A nanobody on a Micrococcales deaminase-domain protein, one edit at a time

Our target is a CMP/dCMP-type deaminase domain-containing protein from Micrococcales, and our binder is a nanobody, a single antibody domain that reaches its target mainly through three loops, CDR1 to CDR3. The structures here are modelled, and the verdicts come from predictions about the interface, not from measured affinities. Whether any of these designs really binds is unknown. Numbers simply count along each chain.

The target sequence: MTHELLPSDAELIEAASALLSRVHDPSTVRVAAAARGVSGAVYLGVSLATPRVKVCAESSAVANAKIGGEEAITTIVSVGLGVDDVPHVINPCGVCRELIPKFGHDLRTLIDTGDGVVAAAAPVELLPMPWIRARSYED

The starting nanobody: DVQLVESGGGVVQPGGSLRLSCVASGYDSRYYEIGWYRQAPGKEREKVAHIFSRGSTYYADSAKGRFTISRDESKNTVYLQMNSLRPEDTAAYYCRAASLTRRESYWGQGTLVTVSS

Modelled complex:
């Protein structure tokens, strides 16, 4: 079940899109992300890619939020550059679907629901059957 | 209905200036990129610059330092100020409104710019 965009989501989409337009490199930087912290501040991230290793833009956006002192993020979006030279919202990879919500508070992830129509999704909608330990271990 | 109407094209000498205008209406500007593109005869259409509703801009390498994109929200108009024009800037210039949240874009009919001695 997805939800309509909020007016404040436009700021995130534009921030990620503007960043991508400045830094896009088809070899090394293909995705930009924007995250809103609980304070309301916006933090940016970019993907890093090599032929064998890729790091998602979302993780660097969340890292920047933590550096900025945020206890959690409330909204996140990532964008990639379409063949039409327009930034488009893209969906998080499996790593990000599991990792990013651990840093969220009532997290809303902006996603492409199909044919470029953007909506917000909760973590359970993106990862309904998460990995679960077979047993507890002492920490 | 989204409508885009370009104007401001013409013939100028090398080194001259022109300001293109794109009157754009019928869309929620918060979720759109407005861009200028150009197409010279026999060439592929290329992006020149774009602007977002919150003012962020982008310039292609061929435009940096010579062209400025801006908007006047009171007139629903996006401008492309073109300075230090060169013969290789000769092209049809098109305004485009492209949605960031839906797979939709709209094009104007174009305005011709000719830079010649």
């Amino acid at each position: 079940m997805t939800h309509e965009l909020l007016p404040s989501d436009a700021e995130l989409i534009e921030a990620a899109s503007a960043l991508l337009s400045r830094v896009h490199d088809p070899s090394t930087v293909r995705v930009a992300a924007a995250a809103r912290g609980v304070s309301g501040a916006v933090y940016l991230g970019v993907s890093l890619a090599t032929p064998r290793v890729k790091v998602c833009a979302e993780s660097s956006a969340v890292a920047n939020a933590k550096i900025g002192g945020e206890e959690a993020i409330t909204t996140i979006v990532s964008v990639g550059l379409g063949v039409d030279d327009v930034p488009h919202v893209i969906n998080p990879c499996g790593v990000c679907r599991e990792l990013i919500p651990k840093f969220g508070h009532d997290l809303r992830t902006l996603i492409d629901t199909g044919d470029g129509v953007v909506a917000a999704a909760a973590p359970v909608e993106l990862l309904p059957m998460p990995w679960i330990r077979a047993r507890s271990y002492e920490d | 209905d989204v409508q885009l109407v370009e104007s401001g094209g013409g013939v100028v000498q090398p080194g001259g200036s022109l300001r293109l205008s794109c009157v754009a209406s019928g869309y929620d500007s918060r979720y759109y990129e407005i861009g200028w593109y150009r197409q010279a005869p026999g060439k592929e259409r290329e992006k020149v610059a774009h602007i977002f509703s919150r003012g962020s801009t982008y310039y292609a390498d061929s435009a940096k330092g010579r062209f400025t994109i801006s908007r006047d929200e009171s007139k629903n108009t996006v401008y492309l100020q073109m300075n230090s024009l060169r013969p290789e800037d000769t092209a049809a210039y098109y305004c485009r409104a492209a949605s960031l949240t839906r797979r939709e874009s709209y094009w104007g009919q174009g305005t011709l710019v000719t830079v010649s001695s």

Let's look at how this first baseline sits. Its CDR2 lies along a target helix: F52 rests on E14, S17 and A18, the side chain of S53 H-bonds to E14, and R54 lies against E11 and E14 while its backbone H-bonds to E14. Y58 covers S21. CDR3 runs beside target strands, where T101 and R102 make backbone-to-backbone H-bonds with V118 and G116. Around them, R96 pairs with the acid D84, R103 pairs with D112, A98 meets V86, and L100 meets I13. From CDR1, Y31 leans on L5, A10 and I13.

The first design carries four edits: S53Y, G55F, R96I and T101I. In the baseline, S53 H-bonds to E14, G55 only grazes E14, R96 forms a salt bridge with D84 and an H-bond to its backbone, and T101 sits against L5 and V118. By the model, this design is about as likely to bind as the baseline, which stays. Y53 and F55 have only light contact with E14, I96 has no lasting contact, and I101 keeps the contacts of T101. Elsewhere, R54 gains a salt bridge with E14. Perhaps a gain and a loss cancel here, since nonpolar I96 cannot pair with D84, but four edits together can't tell us.

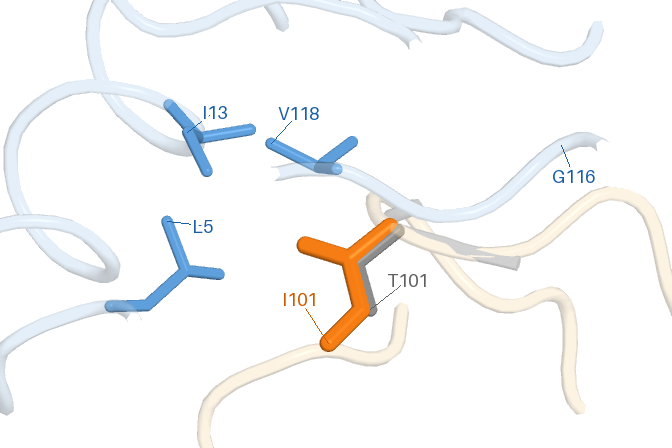
T101I in close-up, with the old side chain in gray, the new one in orange and target residues including L5 and V118 in blue. Each close-up shows one of several predicted models, with close polar atoms joined by dashes; the text follows the consensus of the predictions, so the two can differ.

The next design combines S53Q, L100N, R102F and R103Y. Besides the S53 contact, the baseline has L100 against I13, R102 against V117 with its backbone bonded to G116, and R103 against H88 and G116 while paired with D112. This design is far less likely to bind, by the model, and the baseline holds. The modelling finds no reliable placement, so there are no new contacts to read. One plausible factor is L100N, which offers a polar side chain to nonpolar I13, though the edits can't be separated.

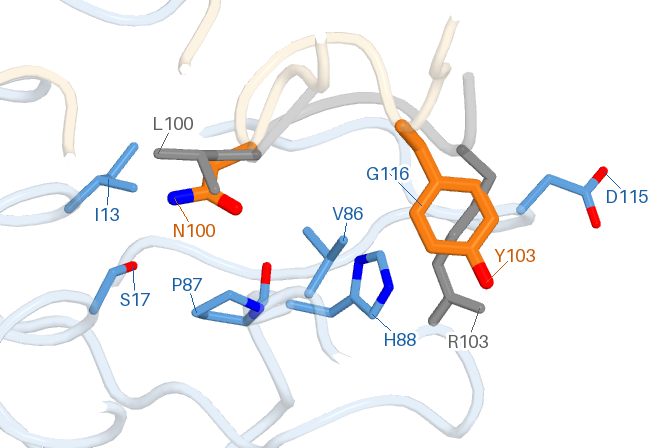
R103Y and L100N laid onto the earlier design's pose, near target residues I13, H88 and G116.

Now a single edit, R103H, at the arginine that touches H88 and G116 and pairs with D112. It is predicted to bind far worse, and the baseline stays. Again the model can't place the binder with confidence. Histidine is shorter than arginine and usually uncharged at neutral pH, so a weakened pairing with D112 is a likely reason.

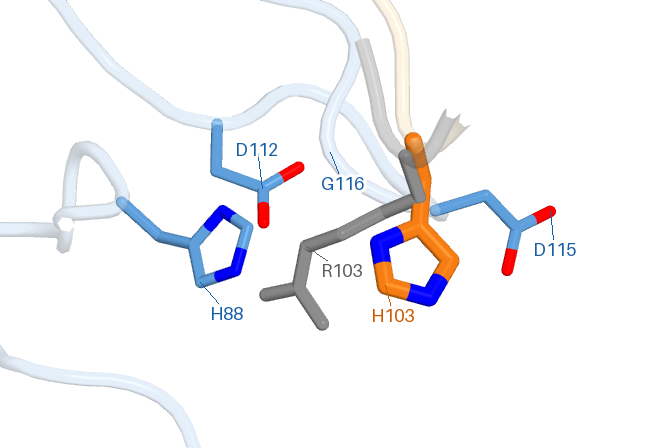
R103H laid onto the earlier design's pose, with target residues H88, D112, D115 and G116.

We move to CDR2 for R54H. The arginine lies along E11 and E14, and its backbone H-bonds to E14. By the model, this edit leaves the design far less likely to bind, so R54 remains. No dependable pose emerges for H54. The likely cost is the loss of a long, positively charged side chain beside two acids.

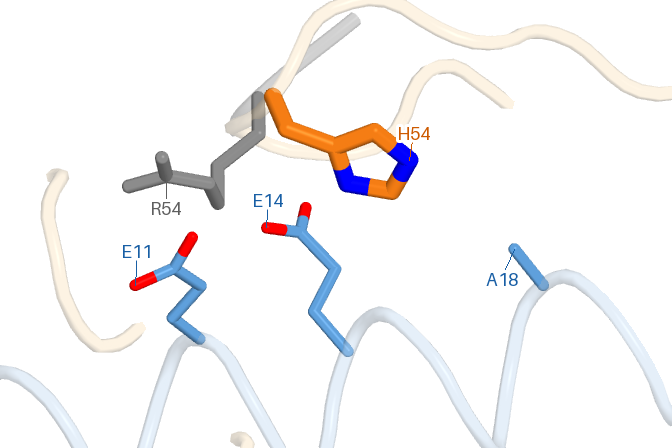
R54H in close-up, beside target residues E11, E14 and A18.

T101I returns, this time alone. T101 touches L5 and V118 and shares a backbone-to-backbone H-bond with V118. The design is predicted to bind better, and I101 enters the baseline. The listed contacts are identical before and after, so they don't explain the gain. Isoleucine does bring more nonpolar surface than threonine to L5 and V118, which may be what helps.

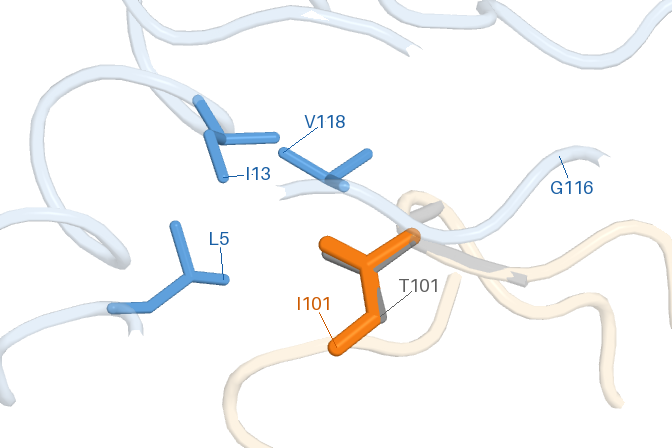
T101I on its own, with target residues L5, I13, G116 and V118.

Back at position 54, the edit is R54P, again replacing the arginine that lies against E11 and E14. This design is far less likely to bind, by the model, and is not carried forward. P54 still touches E14, but the contact with E11 and the backbone H-bond are gone, and neighboring S53 loses its own H-bond to E14. Proline's constrained backbone probably disturbs this stretch of the loop.

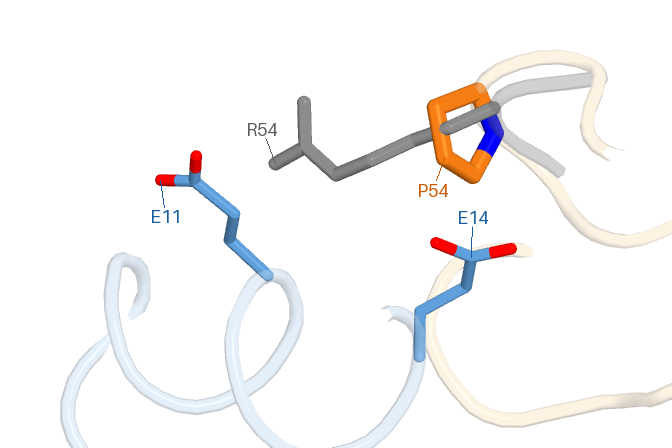
R54P in close-up, facing target residues E11 and E14.

The same arginine gives way to glutamine in R54Q. Here the design is predicted to bind worse, a plain loss rather than a collapse, and R54 stays in the baseline. Q54 keeps the backbone H-bond and the contact with E14 but no longer reaches E11. Its shorter, uncharged side chain probably suits this acidic patch less well.

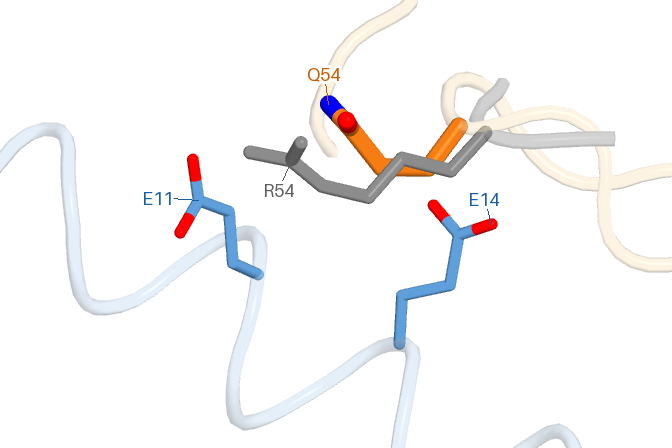
R54Q in close-up, facing target residues E11 and E14.

In CDR1, the edit is E33L. E33 makes light contact with D85, V86 and P87. The leucine design is more likely to bind, by the model, and L33 joins I101 in the baseline. L33 itself only brushes P87, but the binder's K47 gains a salt bridge with D85, while R96 loses its salt bridge with D84. The likely benefit is the removal of a negative charge from beside the target's own acid, D85.

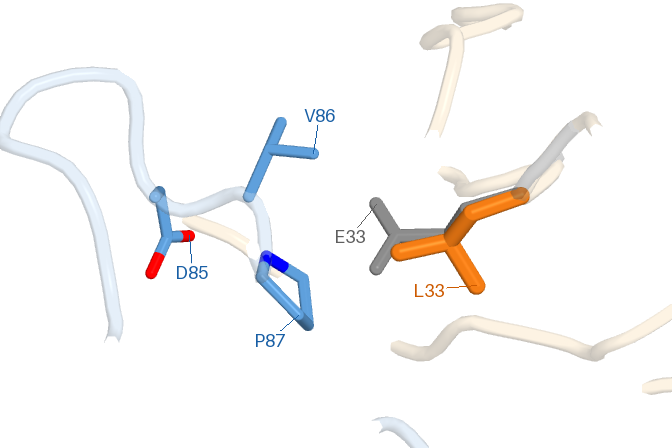
E33L in close-up, near target residues D85, V86 and P87.

Next comes Y58N, at the tyrosine that covers S21. The model rates this design about as likely to bind as the baseline, which is kept. N58 still touches S21, and its side chain now H-bonds to the backbone there. Around it, contacts trade places: H50 gives up its H-bond to S21, and K47 and R96 give up H-bonds to the backbones of D85 and D84, while Y37 gains one to the backbone of D84. A small polar side chain suits S21, but the losses nearby probably offset that.

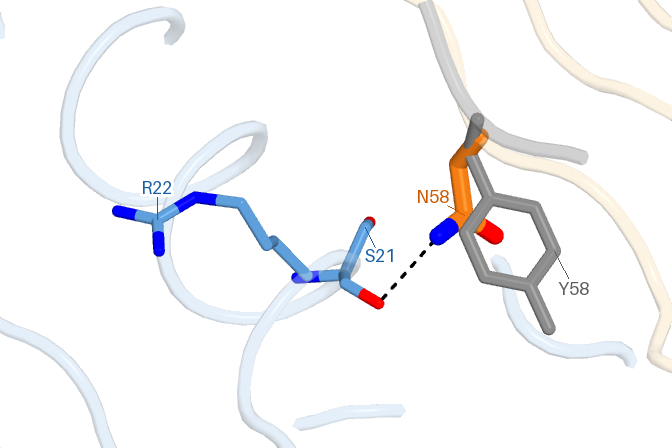
Y58N in close-up, beside target residues S21 and R22.

The following design joins S53G, R54F, T57I and Y58N. S53 and R54 both engage E14, R54 also lies on E11, T57 has no lasting contact, and Y58 covers S21. Together, these edits are predicted to bind better, and all four enter the baseline. F54 now reaches A10 as well as E11 and E14 and keeps its backbone H-bond, while G53 and G55 each make a backbone H-bond to E14. I57 still touches nothing steadily. Since Y58N alone changed little, the gain probably involves the other edits, perhaps through the nonpolar ring of F54 meeting A10, but their shares can't be separated.

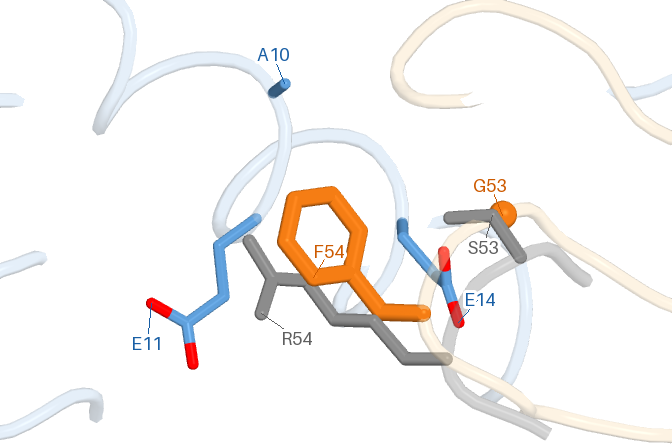
R54F and S53G in close-up, along target residues A10, E11 and E14.

In CDR3, L100I replaces a leucine that now touches both I13 and P87. This design is roughly as likely to bind, by the model, so L100 stays. I100 keeps I13 but loses P87, while L33 picks up a contact with P87. The two side chains are equally nonpolar and similar in size, which fits the even result.

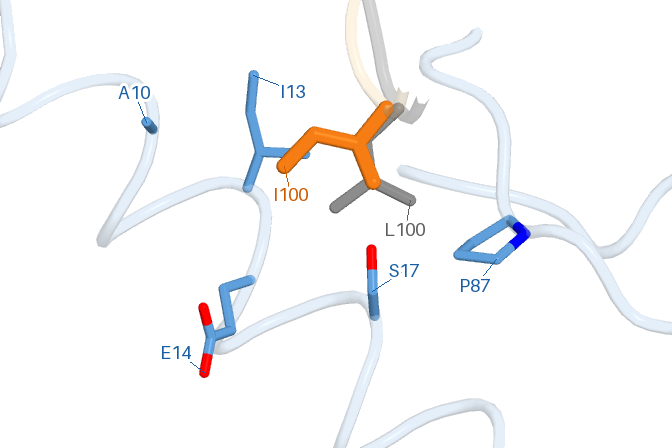
L100I in close-up, among target residues I13, S17 and P87.

Another combined design carries F52R, G53K, F54R and I101W. In the baseline, F52 covers E14, S17, A18 and P87; G53 bonds to E14 through its backbone; F54 lies on A10, E11 and E14; and I101 meets L5 and V118. The design is predicted to bind far worse, and the baseline is unchanged. With no trustworthy placement, its contacts can't be compared. F52R, which puts a charge where a nonpolar ring met A18 and P87, may contribute, but nothing isolates it.

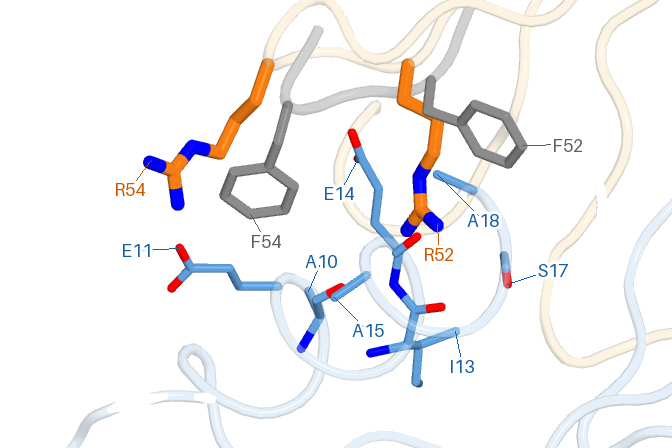
F52R and F54R laid onto the earlier design's pose, with target residues including A10, E14 and A18.

Now L33V, F52L, G53S and F54Y arrive together. L33 grazes V86 and P87, and the three CDR2 residues have the helix contacts just described. This design is far less likely to bind, by the model, and none of its edits is kept. Y54 holds every contact of F54, and S53 adds a side-chain H-bond to E14. L52, however, touches only E14, and N58 loses S21. Leucine's smaller side chain probably covers less of the helix than phenylalanine's ring, though the edits remain entangled.

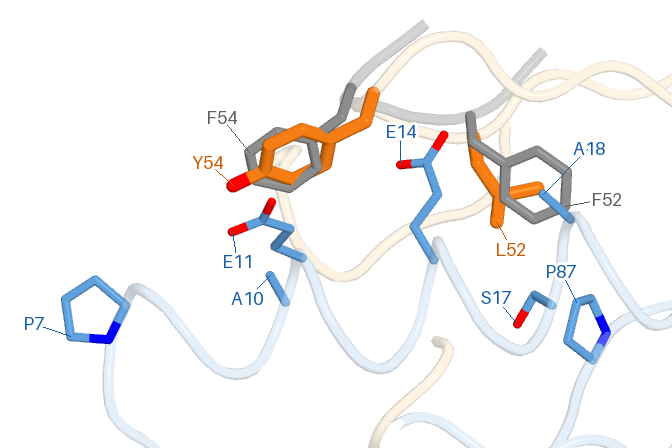
F54Y and F52L in close-up, with target residues including A10, E14, A18 and P87.

The next set is R30S, A98Q, L100Y and R103L. R30 lightly touches P7 and A10, A98 meets V86, L100 meets I13 and P87, and R103 H-bonds to H88 while resting on H88, D115 and G116. The model expects far worse binding, and the baseline stands. The new side chains have no reliable positions. Losing the positive charge of R103 near D115 is one likely cost among four edits.

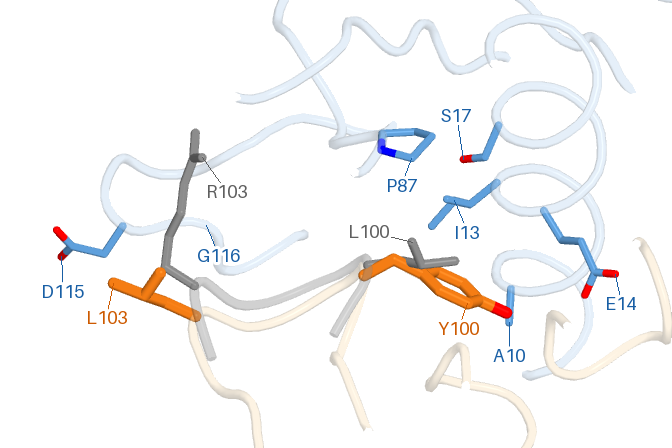
L100Y and R103L in close-up, with target residues including I13, P87, D115 and G116.

Last come Y31F, L33M, F54Y and A98L. Y31 rests on A10, L33 grazes V86 and P87, F54 lies on A10, E11 and E14, and A98 meets V86. This design is predicted to bind far worse, so the baseline survives. Yet F31 adds L5, M33 settles on P87, and Y54 and L98 keep the old contacts. Losses appear elsewhere: H50 leaves D85, F52 leaves P87, and R96 leaves D84. The bulk of L98 may disturb its neighbors, but the contacts don't settle the matter.

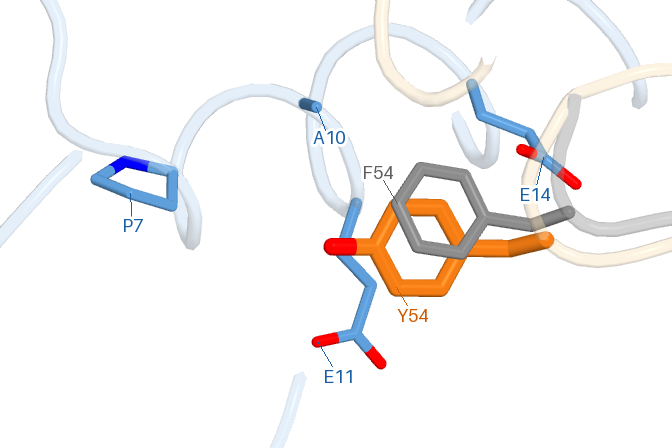
F54Y in close-up, with target residues P7, A10, E11 and E14.

The best design overall is therefore the baseline carrying T101I, E33L, S53G, R54F, T57I and Y58N. By the model, it is far more likely to bind than the starting nanobody.

The final sequence: DVQLVESGGGVVQPGGSLRLSCVASGYDSRYYLIGWYRQAPGKEREKVAHIFGFGSINYADSAKGRFTISRDESKNTVYLQMNSLRPEDTAAYYCRAASLIRRESYWGQGTLVTVSS

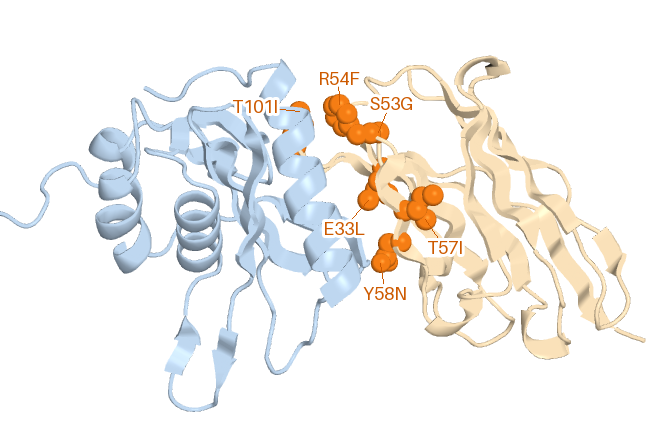
The whole final complex, with the target in pale blue, the binder in pale orange and the side chains that differ from the start as orange spheres.

So what does this target want from a binder? Along the helix, the predictions favor a broad aromatic at 52 and, at 54, either arginine or, in the final loop, phenylalanine. Histidine, proline and glutamine each lose ground at 54 on their own; tyrosine appears only in losing combinations. Glycine at 53 works in the final loop, where backbone H-bonds hold E14, but its own effect is untested. At 58, tyrosine and asparagine look interchangeable when swapped alone.

Beside the strands, R103 is the clearest position to preserve: even histidine is predicted to cost a great deal. Position 100 accepts leucine or isoleucine, while asparagine and tyrosine appear only in combinations that fare far worse. Isoleucine at 101 is favored over threonine. Near the acids D84 and D85, the predictions favor leucine over glutamate at 33, and keeping R96 looks sensible, though its replacement was never tried alone. Small A98 is also worth keeping, with the same caution: its larger replacements came only alongside other edits.